# FlbD binder: a nanobody on a greasy strand with a charged rim

The target is the flagellar protein FlbD from Bacteria, and the sequence shown may be one domain of it. The site is a chemical compromise. Its strands offer hydrophobic side chains that reward close, oily packing, but charged residues sit among and around them, and a neighboring loop offers polar groups and a proline. A binder has to cover the greasy part without leaving the charged part badly matched. Everything here is computed, not measured: a structure prediction model supplied the complexes, and its rating of each interface is the basis for every effect described. Whether any of these designs binds in reality is unknown.

## The site and the starting nanobody

Target sequence: MIKVTRLNDAVMVVNVEKIQSLQATPDTVITFTNHDKLMVKEPLEEISQRIVEYRRAVNCRPVDGENIGQSLHRQRVD

Starting nanobody sequence: QVQLAESGGGLVQAGGSLRLSCAASGRTSSLLSMGWFRQAPGKERDFVAGIGYSGDRTYYADSVKGRFTITRDNYKNTLYLQMDSLKPEDTAVYYCKGIEEGYSPYSLIDVWGQGTLVTVSS

In silico complex, binder last:
């Protein structure tokens, strides 16, 4: 789950696992796997960074370089 | 529902300038990001410029950067495209696009104007 801010300043949380893509229009549009679309105030790069941080926390791995794709990735065995 | 209507197109000599307008009417409070696209005969519709809901963020196609300026006036619900240093390759039908928020914040709808013709002669 990551926080995002709607254009009316309402804060909400979205499920990272349901995010399909991000697009700048120039406002950021999140497309979900069910094809719903949400416009948010945060720049695309900020949302992308929040997704990376969420995936790092869930997978317990360091993230080297940015990945725009929505995928589960494991790099090490503990 | 939001309706978009372009105006300001016409014939202009190369090196000249035009200003396009796009007036929004109807449910304009649901209108979010806006932009300009263009379509030359036999070509696909190409992105020209985009502007965010607040007007603070703009993007331009490389082919028009430095020559075209997108602005919006949210009091008048009007989008503008100032086109300077026009070239024959800028000849196209120019379309206004808006993104409208539907009945749910998860429903975004593309809205298009009818287009306005710009012809740039050499």
């Amino acid at each position: 789950m990551i926080k995002v801010t709607r254009l009316n300043d309402a804060v909400m949380v979205v499920n990272v696992e349901k995010i399909q893509s991000l697009q700048a229009t120039p406002d950021t549009v999140i497309t979900f796997t069910n094809h719903d679309k949400l416009m948010v105030k945060e720049p695309l790069e900020e949302i992308s960074q929040r997704i990376v941080e969420y995936r790092r926390a869930v997978n317990c791995r360091p993230v080297d370089g940015e990945n725009i794709g929505q995928s589960l990735h494991r790099q090490r065995v503990d | 529902q939001v309706q978009l209507a372009e105006s300001g197109g016409g014939l202009v000599q190369a090196g000249g300038s035009l200003r396009l307008s796009c007036a929004a009417s109807g449910r304009t409070s649901s209108l979010l990001s806006m932009g300009w696209f263009r379509q030359a005969p036999g070509k696909e519709r190409d992105f020209v410029a985009g502007i965010g809901y607040s007007g603070d963020r703009t993007y331009y196609a490389d082919s028009v950067k430095g020559r075209f300026t997108i602005t919006r006036d949210n009091y008048k619900n009007t989008l503008y495209l100032q086109m300077d240093s026009l070239k024959p390759e800028d000849t196209a039908v120019y379309y206004c696009k808006g993104i409208e928020e539907g009945y749910s914040p998860y429903s975004l709808i593309d809205v298009w104007g009818q287009g306005t013709l710009v012809t740039v002669s050499s």

Residue numbers run sequentially along each chain, so the nanobody numbers are not a standard antibody scheme.

On the target, M12, V29, F32, L38 and M39 supply much of the hydrophobic strand surface, with R6, D36 and K37 close by. The loop T25-P26-D27 forms one edge, and K41, E42 and P43 lie beyond it.

In the starting binder, L32 (CDR1) packed on target L7 and M39, while S33 hydrogen-bonded to T25 and D27. In CDR3, I99 covered T25 and M39, Y106 lay on M12, F32, D36 and L38, and L108 sat on V29, K37 and M39. Binder E101 formed a salt bridge with target R6.

## CDR1 and CDR3 over the strands

The first variant combined L32F in CDR1 with L108Y in CDR3. Against the parent sequence, it was predicted to lose on affinity, so the parent stayed as it was. Both leucines had been packed on hydrophobic target residues, L32 on L7 and M39, L108 on V29 and M39 as well as K37. The model did not place the variant with confidence, so its new contacts cannot be read. A plausible reason is that the larger aromatic rings did not fit where leucine had.

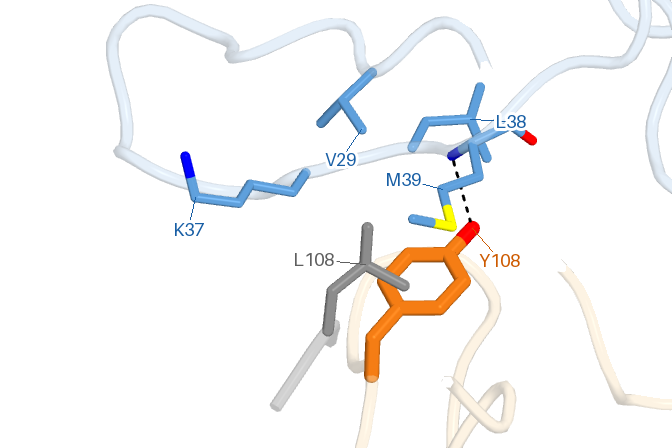
L108Y near target residues V29, K37, L38 and M39, with the old side chain in gray, the new one in orange and the target's residues in blue. Dashes in these pictures mark polar contacts in a single prediction; only those that persist from model to model count as bonds in the text.

The next variant carried Y53T in CDR2 and Y106I in CDR3. Against the target, it was predicted to perform worse than the parent sequence, which was kept. Y53 had packed on target L7, with its backbone hydrogen-bonded to D27. Y106 had covered M12, F32, D36 and L38, and its backbone was paired with that of K37. The new pose was too uncertain to compare. Both mutations removed an aromatic ring, which may have cost packing surface, but the two effects cannot be separated.

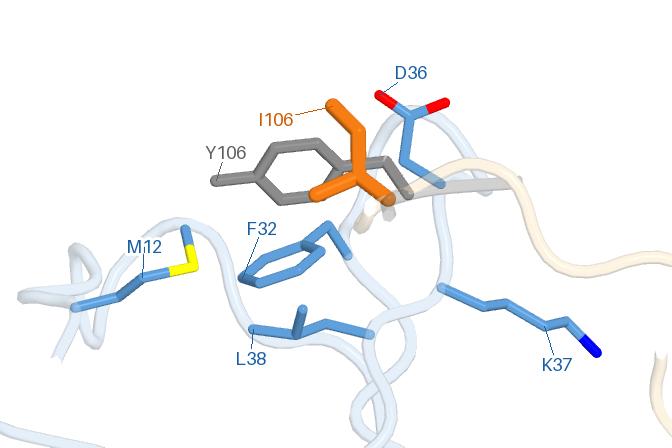
Y106I beside target residues M12, F32, D36, K37 and L38.

## The CDR2 edge

Y53R and Y59L changed two CDR2 tyrosines together. When introduced into this binder, the pair was predicted to improve binding to the target, and it became the new parent sequence. R53 kept what Y53 had: packing on L7 and a backbone hydrogen bond to D27. The clearer change was at 59, where tyrosine had only grazed P26 and leucine packed on A24. Y106 lost its contact with M12. The small hydrophobic contact at A24 may have helped, though the contribution of R53 remains unresolved.

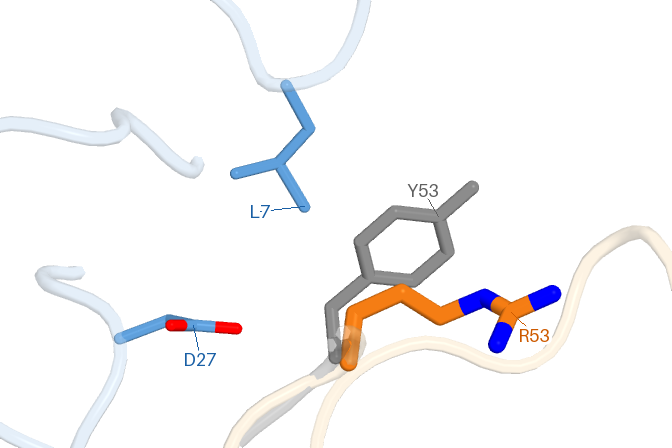
Y53R near target residues L7 and D27.

I51T and L59G followed, also in CDR2. Against the parent sequence, this variant was predicted to lose on affinity and was not carried forward. Position 51 touched T25 and P26 only lightly, before and after. At 59, glycine gave up the packing on A24 and kept just a marginal contact with P26. The likely reason is the missing side chain at 59, although I51T came with it and could have contributed.

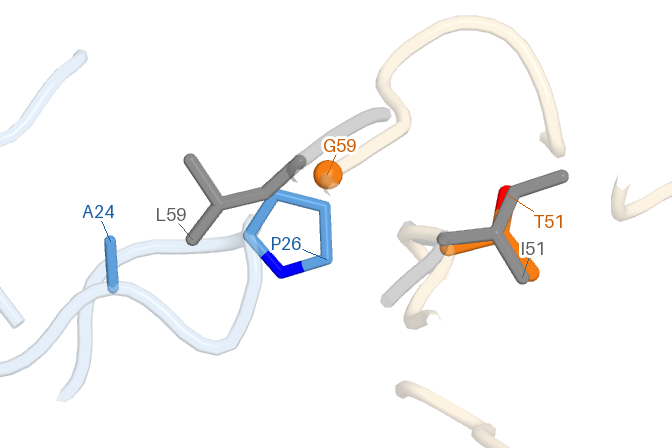
L59G and I51T near target residues A24 and P26.

## Around T25

S33Y in CDR1 was combined with I99Q in CDR3. Against the target, the variant was predicted to perform worse than the parent sequence, which remained in place. S33 had been a compact polar contact, hydrogen-bonded to T25 and D27, and I99 had packed on T25 and M39. No reliable arrangement emerged for the new side chains. Tyrosine is much bulkier than serine, and glutamine is polar where isoleucine was hydrophobic; either could plausibly have disturbed this corner.

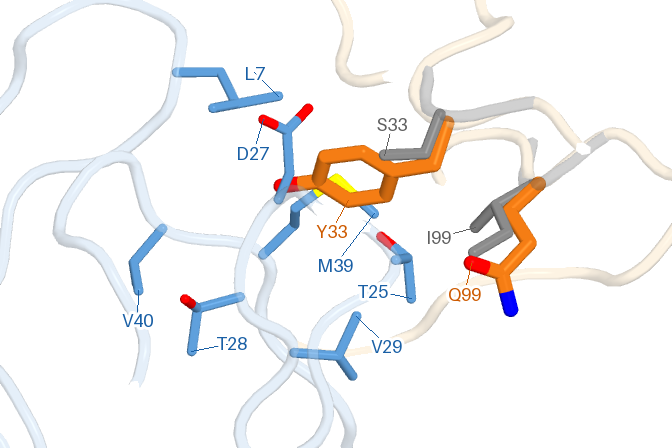
S33Y and I99Q laid onto the earlier design's pose, near target residues including T25, D27 and M39.

G50N in CDR2 was then paired with I99L in CDR3. When introduced into this binder, the two mutations were predicted to impair binding to the target, and the parent was unchanged. N50 gained a side-chain hydrogen bond to the backbone of T25, where glycine had made only slight contact. In exchange, S33 lost its hydrogen bonds to T25 and D27 and its packing on T25, while L99 kept only a light touch on M39. The new polar contact probably did not repay those losses.

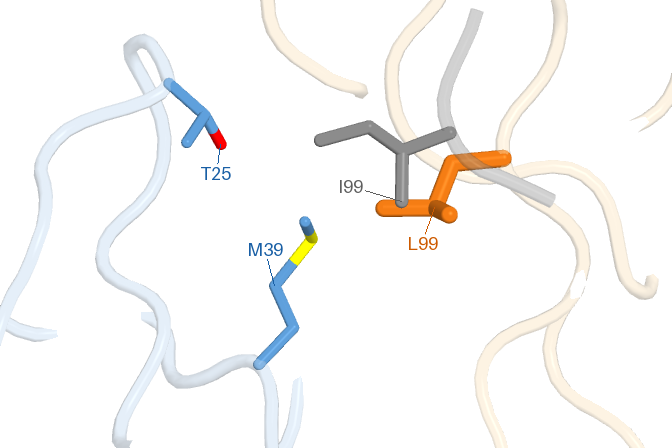
I99L near target residues T25 and M39.

## The CDR2 arginine and the CDR3 tip

The next pair was R57N in CDR2 and P105Y in CDR3. Against the parent sequence, the variant was predicted to tie on affinity, and the parent was retained. R57 had packed on P26, formed a salt bridge with D27 and hydrogen-bonded to the backbone of K41; N57 kept only the packing. Y105 held P105's contact with R6 and added L38, while L59 lost A24. The gain at 105 may have offset the losses elsewhere, but the pair does not prove it.

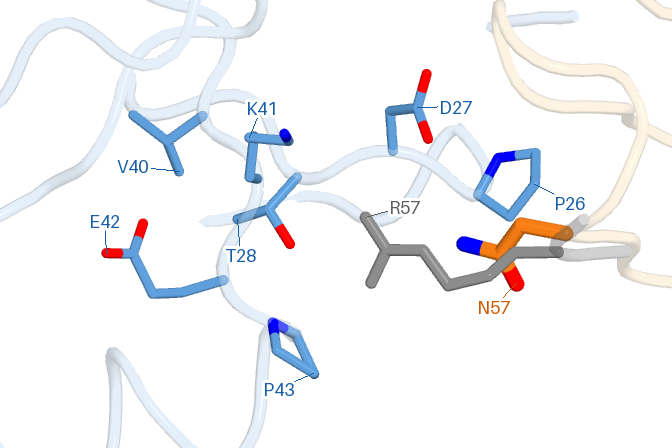
R57N near target residues including P26, D27, K41 and P43.

Two neighboring CDR3 positions changed in the Y106F and L108N variant. Against the target, it was predicted to perform far worse than the parent sequence, and it was dropped. Y106 had covered F32, D36 and L38, with a backbone-to-backbone hydrogen bond to K37; L108 had packed on V29, K37 and M39. The modelled placement was not dependable enough to show what replaced them. Polar asparagine is a poor match for V29 and M39, which may explain part of the drop, but the share due to Y106F is unknown.

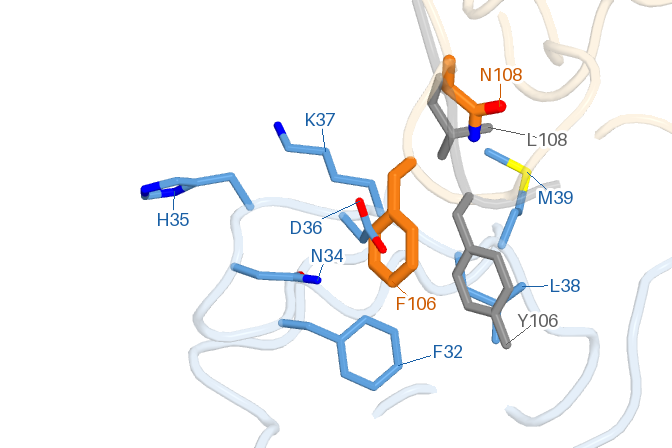
L108N and Y106F laid onto the earlier design's pose, near target residues including F32, D36, K37, L38 and M39.

L32Y in CDR1 came with R57S in CDR2. When introduced into this binder, the pair was predicted to impair binding to the target, so the parent stood. Y32 still packed on L7 and M39, and Y106 regained M12. S57 kept P26 but lost the salt bridge with D27 and the hydrogen bond to the K41 backbone. Losing arginine's charge is a reasonable suspect, but R57N had lost the same contacts in a variant predicted to tie, so it cannot be the whole story with certainty.

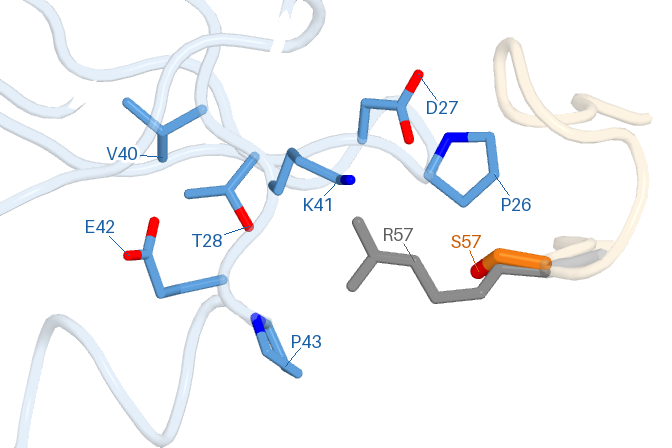
R57S near target residues including P26, D27, K41 and P43.

The next variant joined G50A in CDR2 to P105I in CDR3. Against the parent sequence, it was predicted to win on affinity, and both mutations were carried forward. A50 touched T25 and P26 as lightly as glycine had. P105 had packed only on R6, whereas I105 reached R6, M12 and L38. L59 also gained T25. The added hydrophobic contact from I105 is the most visible likely reason, although G50A was never separated from it here.

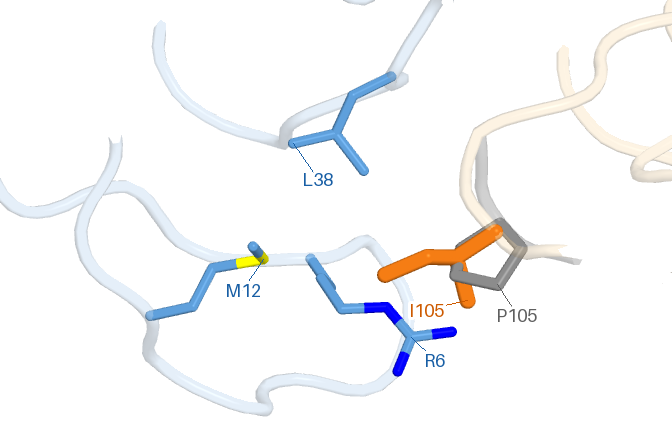
P105I near target residues R6, M12 and L38.

## CDR1, CDR2 and CDR3 along the T25-D27 loop

S33L in CDR1 was combined with L108I in CDR3. Against the target, this variant was predicted to perform far worse than the parent sequence, which was kept. S33 had hydrogen-bonded to T25 and D27, and L108 had packed on V29, K37 and M39. The model gave no trustworthy view of the altered contacts. A leucine side chain cannot form the hydrogen bonds that serine made, which may account for some of the loss; how much came from the subtler L108I change is unclear.

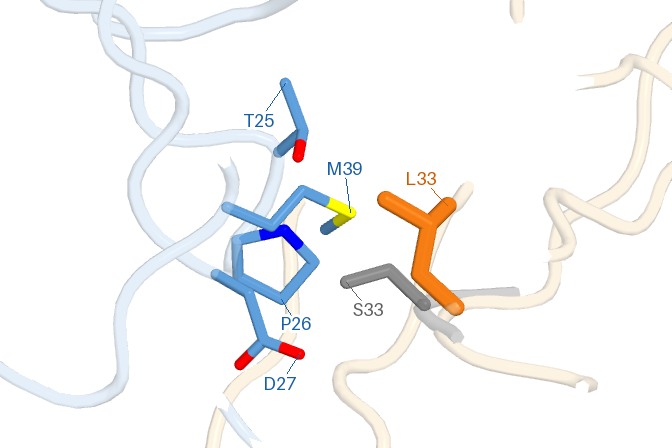
S33L near target residues T25, P26, D27 and M39.

R57N returned, this time with I105G. When introduced into this binder, the pair was predicted to impair binding to the target severely, and it was not adopted. N57 kept P26 but lost P43. G105 gave up the side-chain packing on R6, M12 and L38, leaving a backbone hydrogen bond to R6. L59 also lost A24 and T25, and Y106 lost F32. Removing the hydrophobic side chain at 105 probably mattered, though R57N was present too.

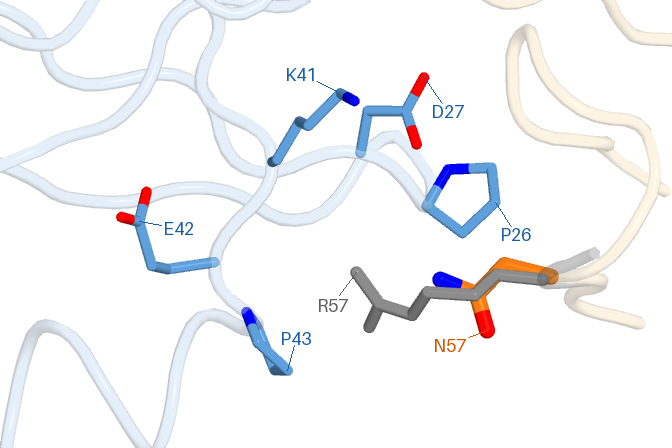
R57N near target residues P26, D27, K41, E42 and P43.

G52Y and L59Y both placed a tyrosine in CDR2. Against the parent sequence, the variant was predicted to lose on affinity by a wide margin, leaving the parent in place. G52 had only brushed P26 and D27, while L59 had packed on A24, T25 and P26. The resulting pose was not settled enough to interpret. Two bulky rings in place of a glycine and a leucine may have crowded this edge, but the contacts cannot confirm it.

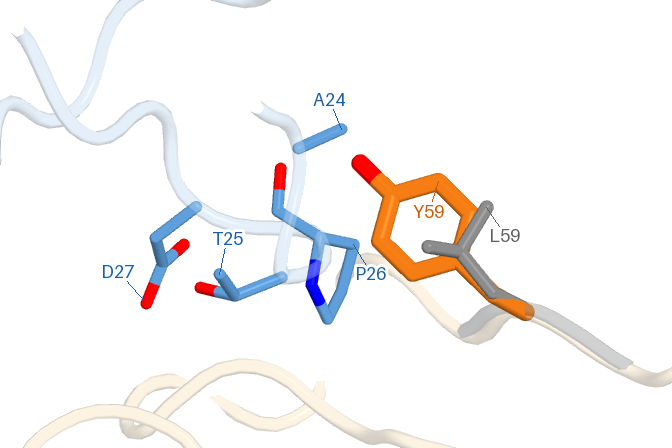
L59Y laid onto the earlier design's pose, near target residues A24, T25, P26 and D27.

L59Y appeared again, now with L32Q in CDR1. Against the target, the variant was predicted to perform worse than the parent sequence, and the parent did not change. Q32 still packed on L7 and M39. Y59 kept A24 and P26 but lost T25. Glutamine's polar group is less suited than leucine to those hydrophobic neighbors, and tyrosine covered less of the loop; either may have contributed.

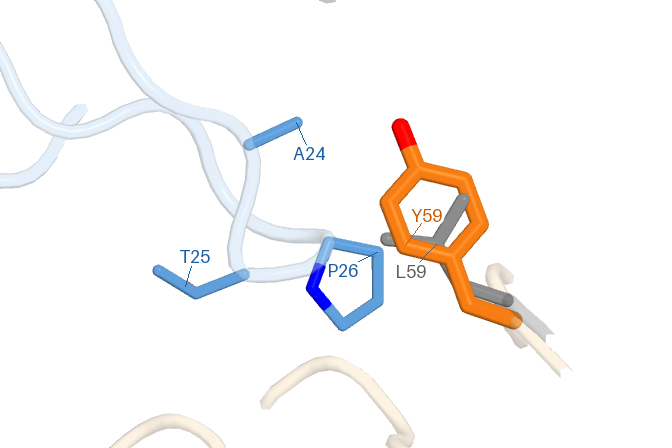
L59Y near target residues A24, T25 and P26.

L59Y was next combined with I105G in CDR3. When introduced into this binder, the pair was predicted to impair binding to the target by a large amount, and it was set aside. Y59 again lost T25 while keeping A24 and P26. G105 lost its packing on R6, M12 and L38, retaining a backbone hydrogen bond to R6. R57 lost P43 and Y106 lost F32. The missing hydrophobic side chain at 105 is a likely contributor, since G105 offers nothing to cover M12 and L38.

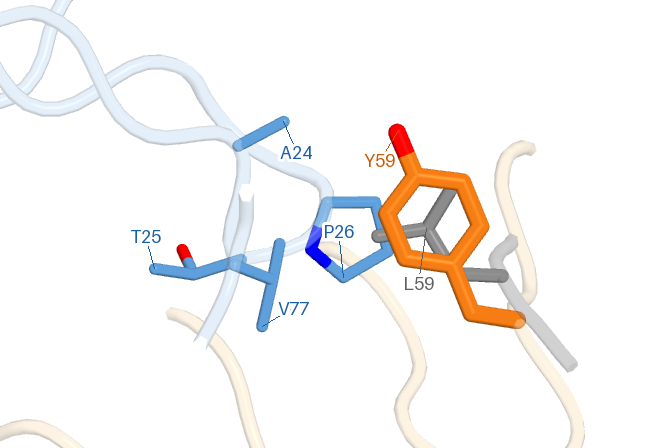
L59Y near target residues A24, T25, P26 and V77.

A different aromatic was introduced with L59W, alongside S107Q in CDR3. Against the parent sequence, this variant was predicted to lose on affinity, so the parent was retained. W59 packed on A24 and P26 but not T25, the same pattern as Y59. Position 107 made only slight contact with K37 in both versions. The bulkier ring may fit this small patch less well than leucine, although S107Q cannot be excluded as a cause.

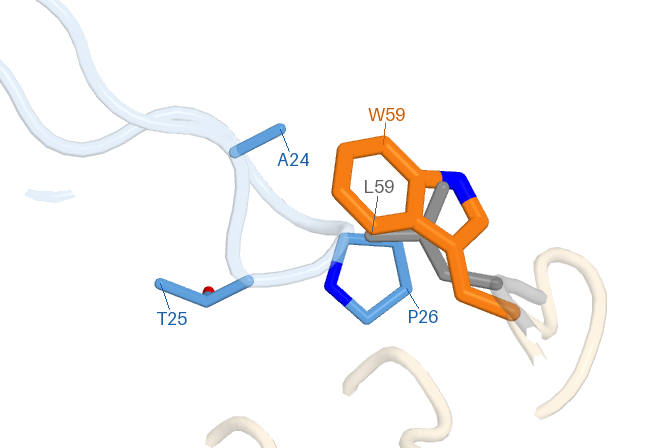
L59W near target residues A24, T25 and P26.

## CDR3 beside R6, and CDR1 beside T25

E101L and S107T changed two CDR3 positions. Against the target, the variant was predicted to perform better than the parent sequence, and it became the new parent. E101 had formed a salt bridge with target R6; L101 made no steady contact with the target. T107 touched K37 as lightly as serine had. The listed contacts therefore do not explain the gain: a visible charge pairing disappeared and nothing obvious replaced it.

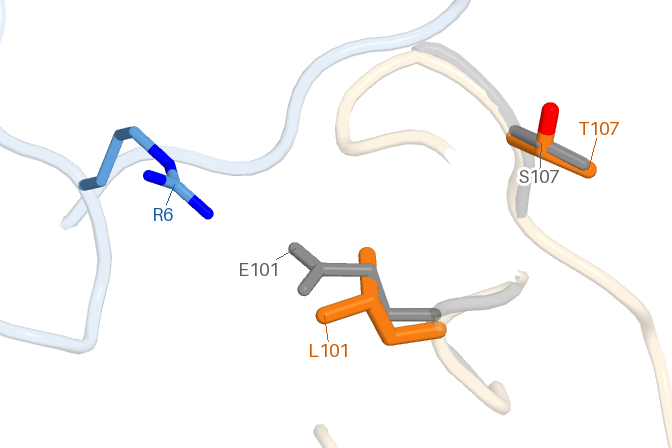
S107T and E101L near target residue R6.

L32V and S33T altered adjacent CDR1 residues. When introduced into this binder, they were predicted to impair binding to the target strongly, and the parent was kept. V32 held M39 but lost L7. T33 still packed on T25 and hydrogen-bonded to D27, but its hydrogen bonds to T25 were gone. L59 also lost A24, and I99 lost T25. Valine's shorter side chain may explain the missing L7 contact; the wider losses cannot be assigned to one mutation.

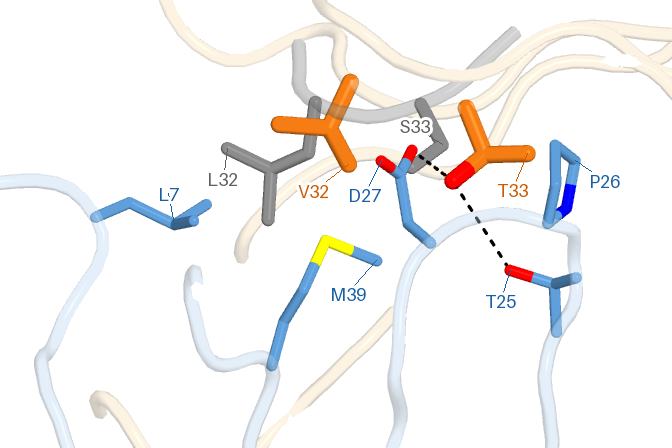
S33T and L32V near target residues L7, T25, P26, D27 and M39.

S33K in CDR1 was paired with L108Q in CDR3. Against the parent sequence, the variant was predicted to lose on affinity heavily, and the parent remained unchanged. S33 had hydrogen-bonded to T25 and D27, and L108 had packed on V29, K37 and M39. The new contacts were not resolved with confidence. Glutamine's polarity suits V29 and M39 poorly, a possible reason for the drop, while the effect of lysine near D27 is left open.

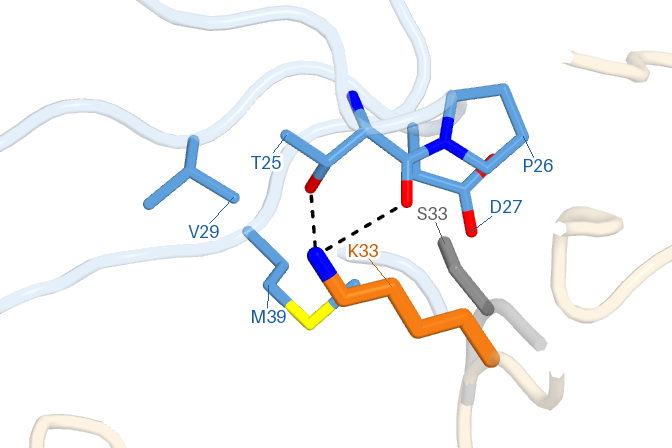
S33K near target residues T25, P26, D27, V29 and M39.

## What this site wants from a binder

The best design overall was the parent sequence that carried Y53R, Y59L, G50A, P105I, E101L and S107T together. It was predicted to bind far better than the starting nanobody, with moderate confidence in its modelled interface.

Final nanobody sequence: QVQLAESGGGLVQAGGSLRLSCAASGRTSSLLSMGWFRQAPGKERDFVAAIGRSGDRTLYADSVKGRFTITRDNYKNTLYLQMDSLKPEDTAVYYCKGIELGYSIYTLIDVWGQGTLVTVSS

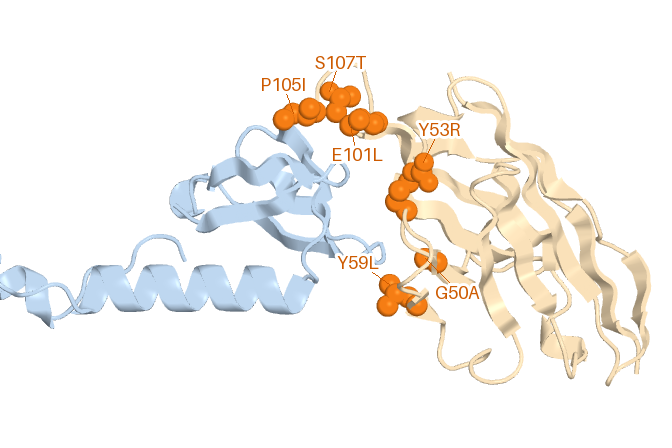
The whole final complex, with the target in pale blue, the binder in pale orange and the side chains that differ from the start as orange spheres.

The predictions favor a hydrophobic core with a few well-placed polar contacts. In CDR3, L108 on V29, K37 and M39 looks central: tyrosine, asparagine, isoleucine and glutamine all appeared in losing variants, so being hydrophobic may not be enough. Y106, covering F32, D36 and L38, is also worth keeping, since isoleucine and phenylalanine did no better in their pairs. I99 suits T25 and M39; both glutamine and leucine there came with losses.

Position 105 favors a side chain that reaches M12 and L38 as well as R6. Isoleucine arrived with a gain, tyrosine with a tie and glycine with two large losses. Position 59 favors leucine over A24, T25 and P26; glycine, tyrosine and tryptophan replacements all belonged to losing variants.

In CDR1, the predictions favor leucine at 32, against L7 and M39, and small, polar serine at 33, against T25 and D27. Even threonine at 33 came with a large loss, though L32V was present.

Charge needs more caution. R57 can pair with D27 and reach K41 and P43, yet R57N once came out level. R53 belonged to an improved variant without adding a listed contact, and the E101 salt bridge with R6 proved dispensable when E101L and S107T came together. The advice is to avoid polar replacements in the hydrophobic core, bulk at 59 and an empty position 105, and not to assume that every visible salt bridge is essential. Because every variant changed two residues, these remain leads rather than isolated effects.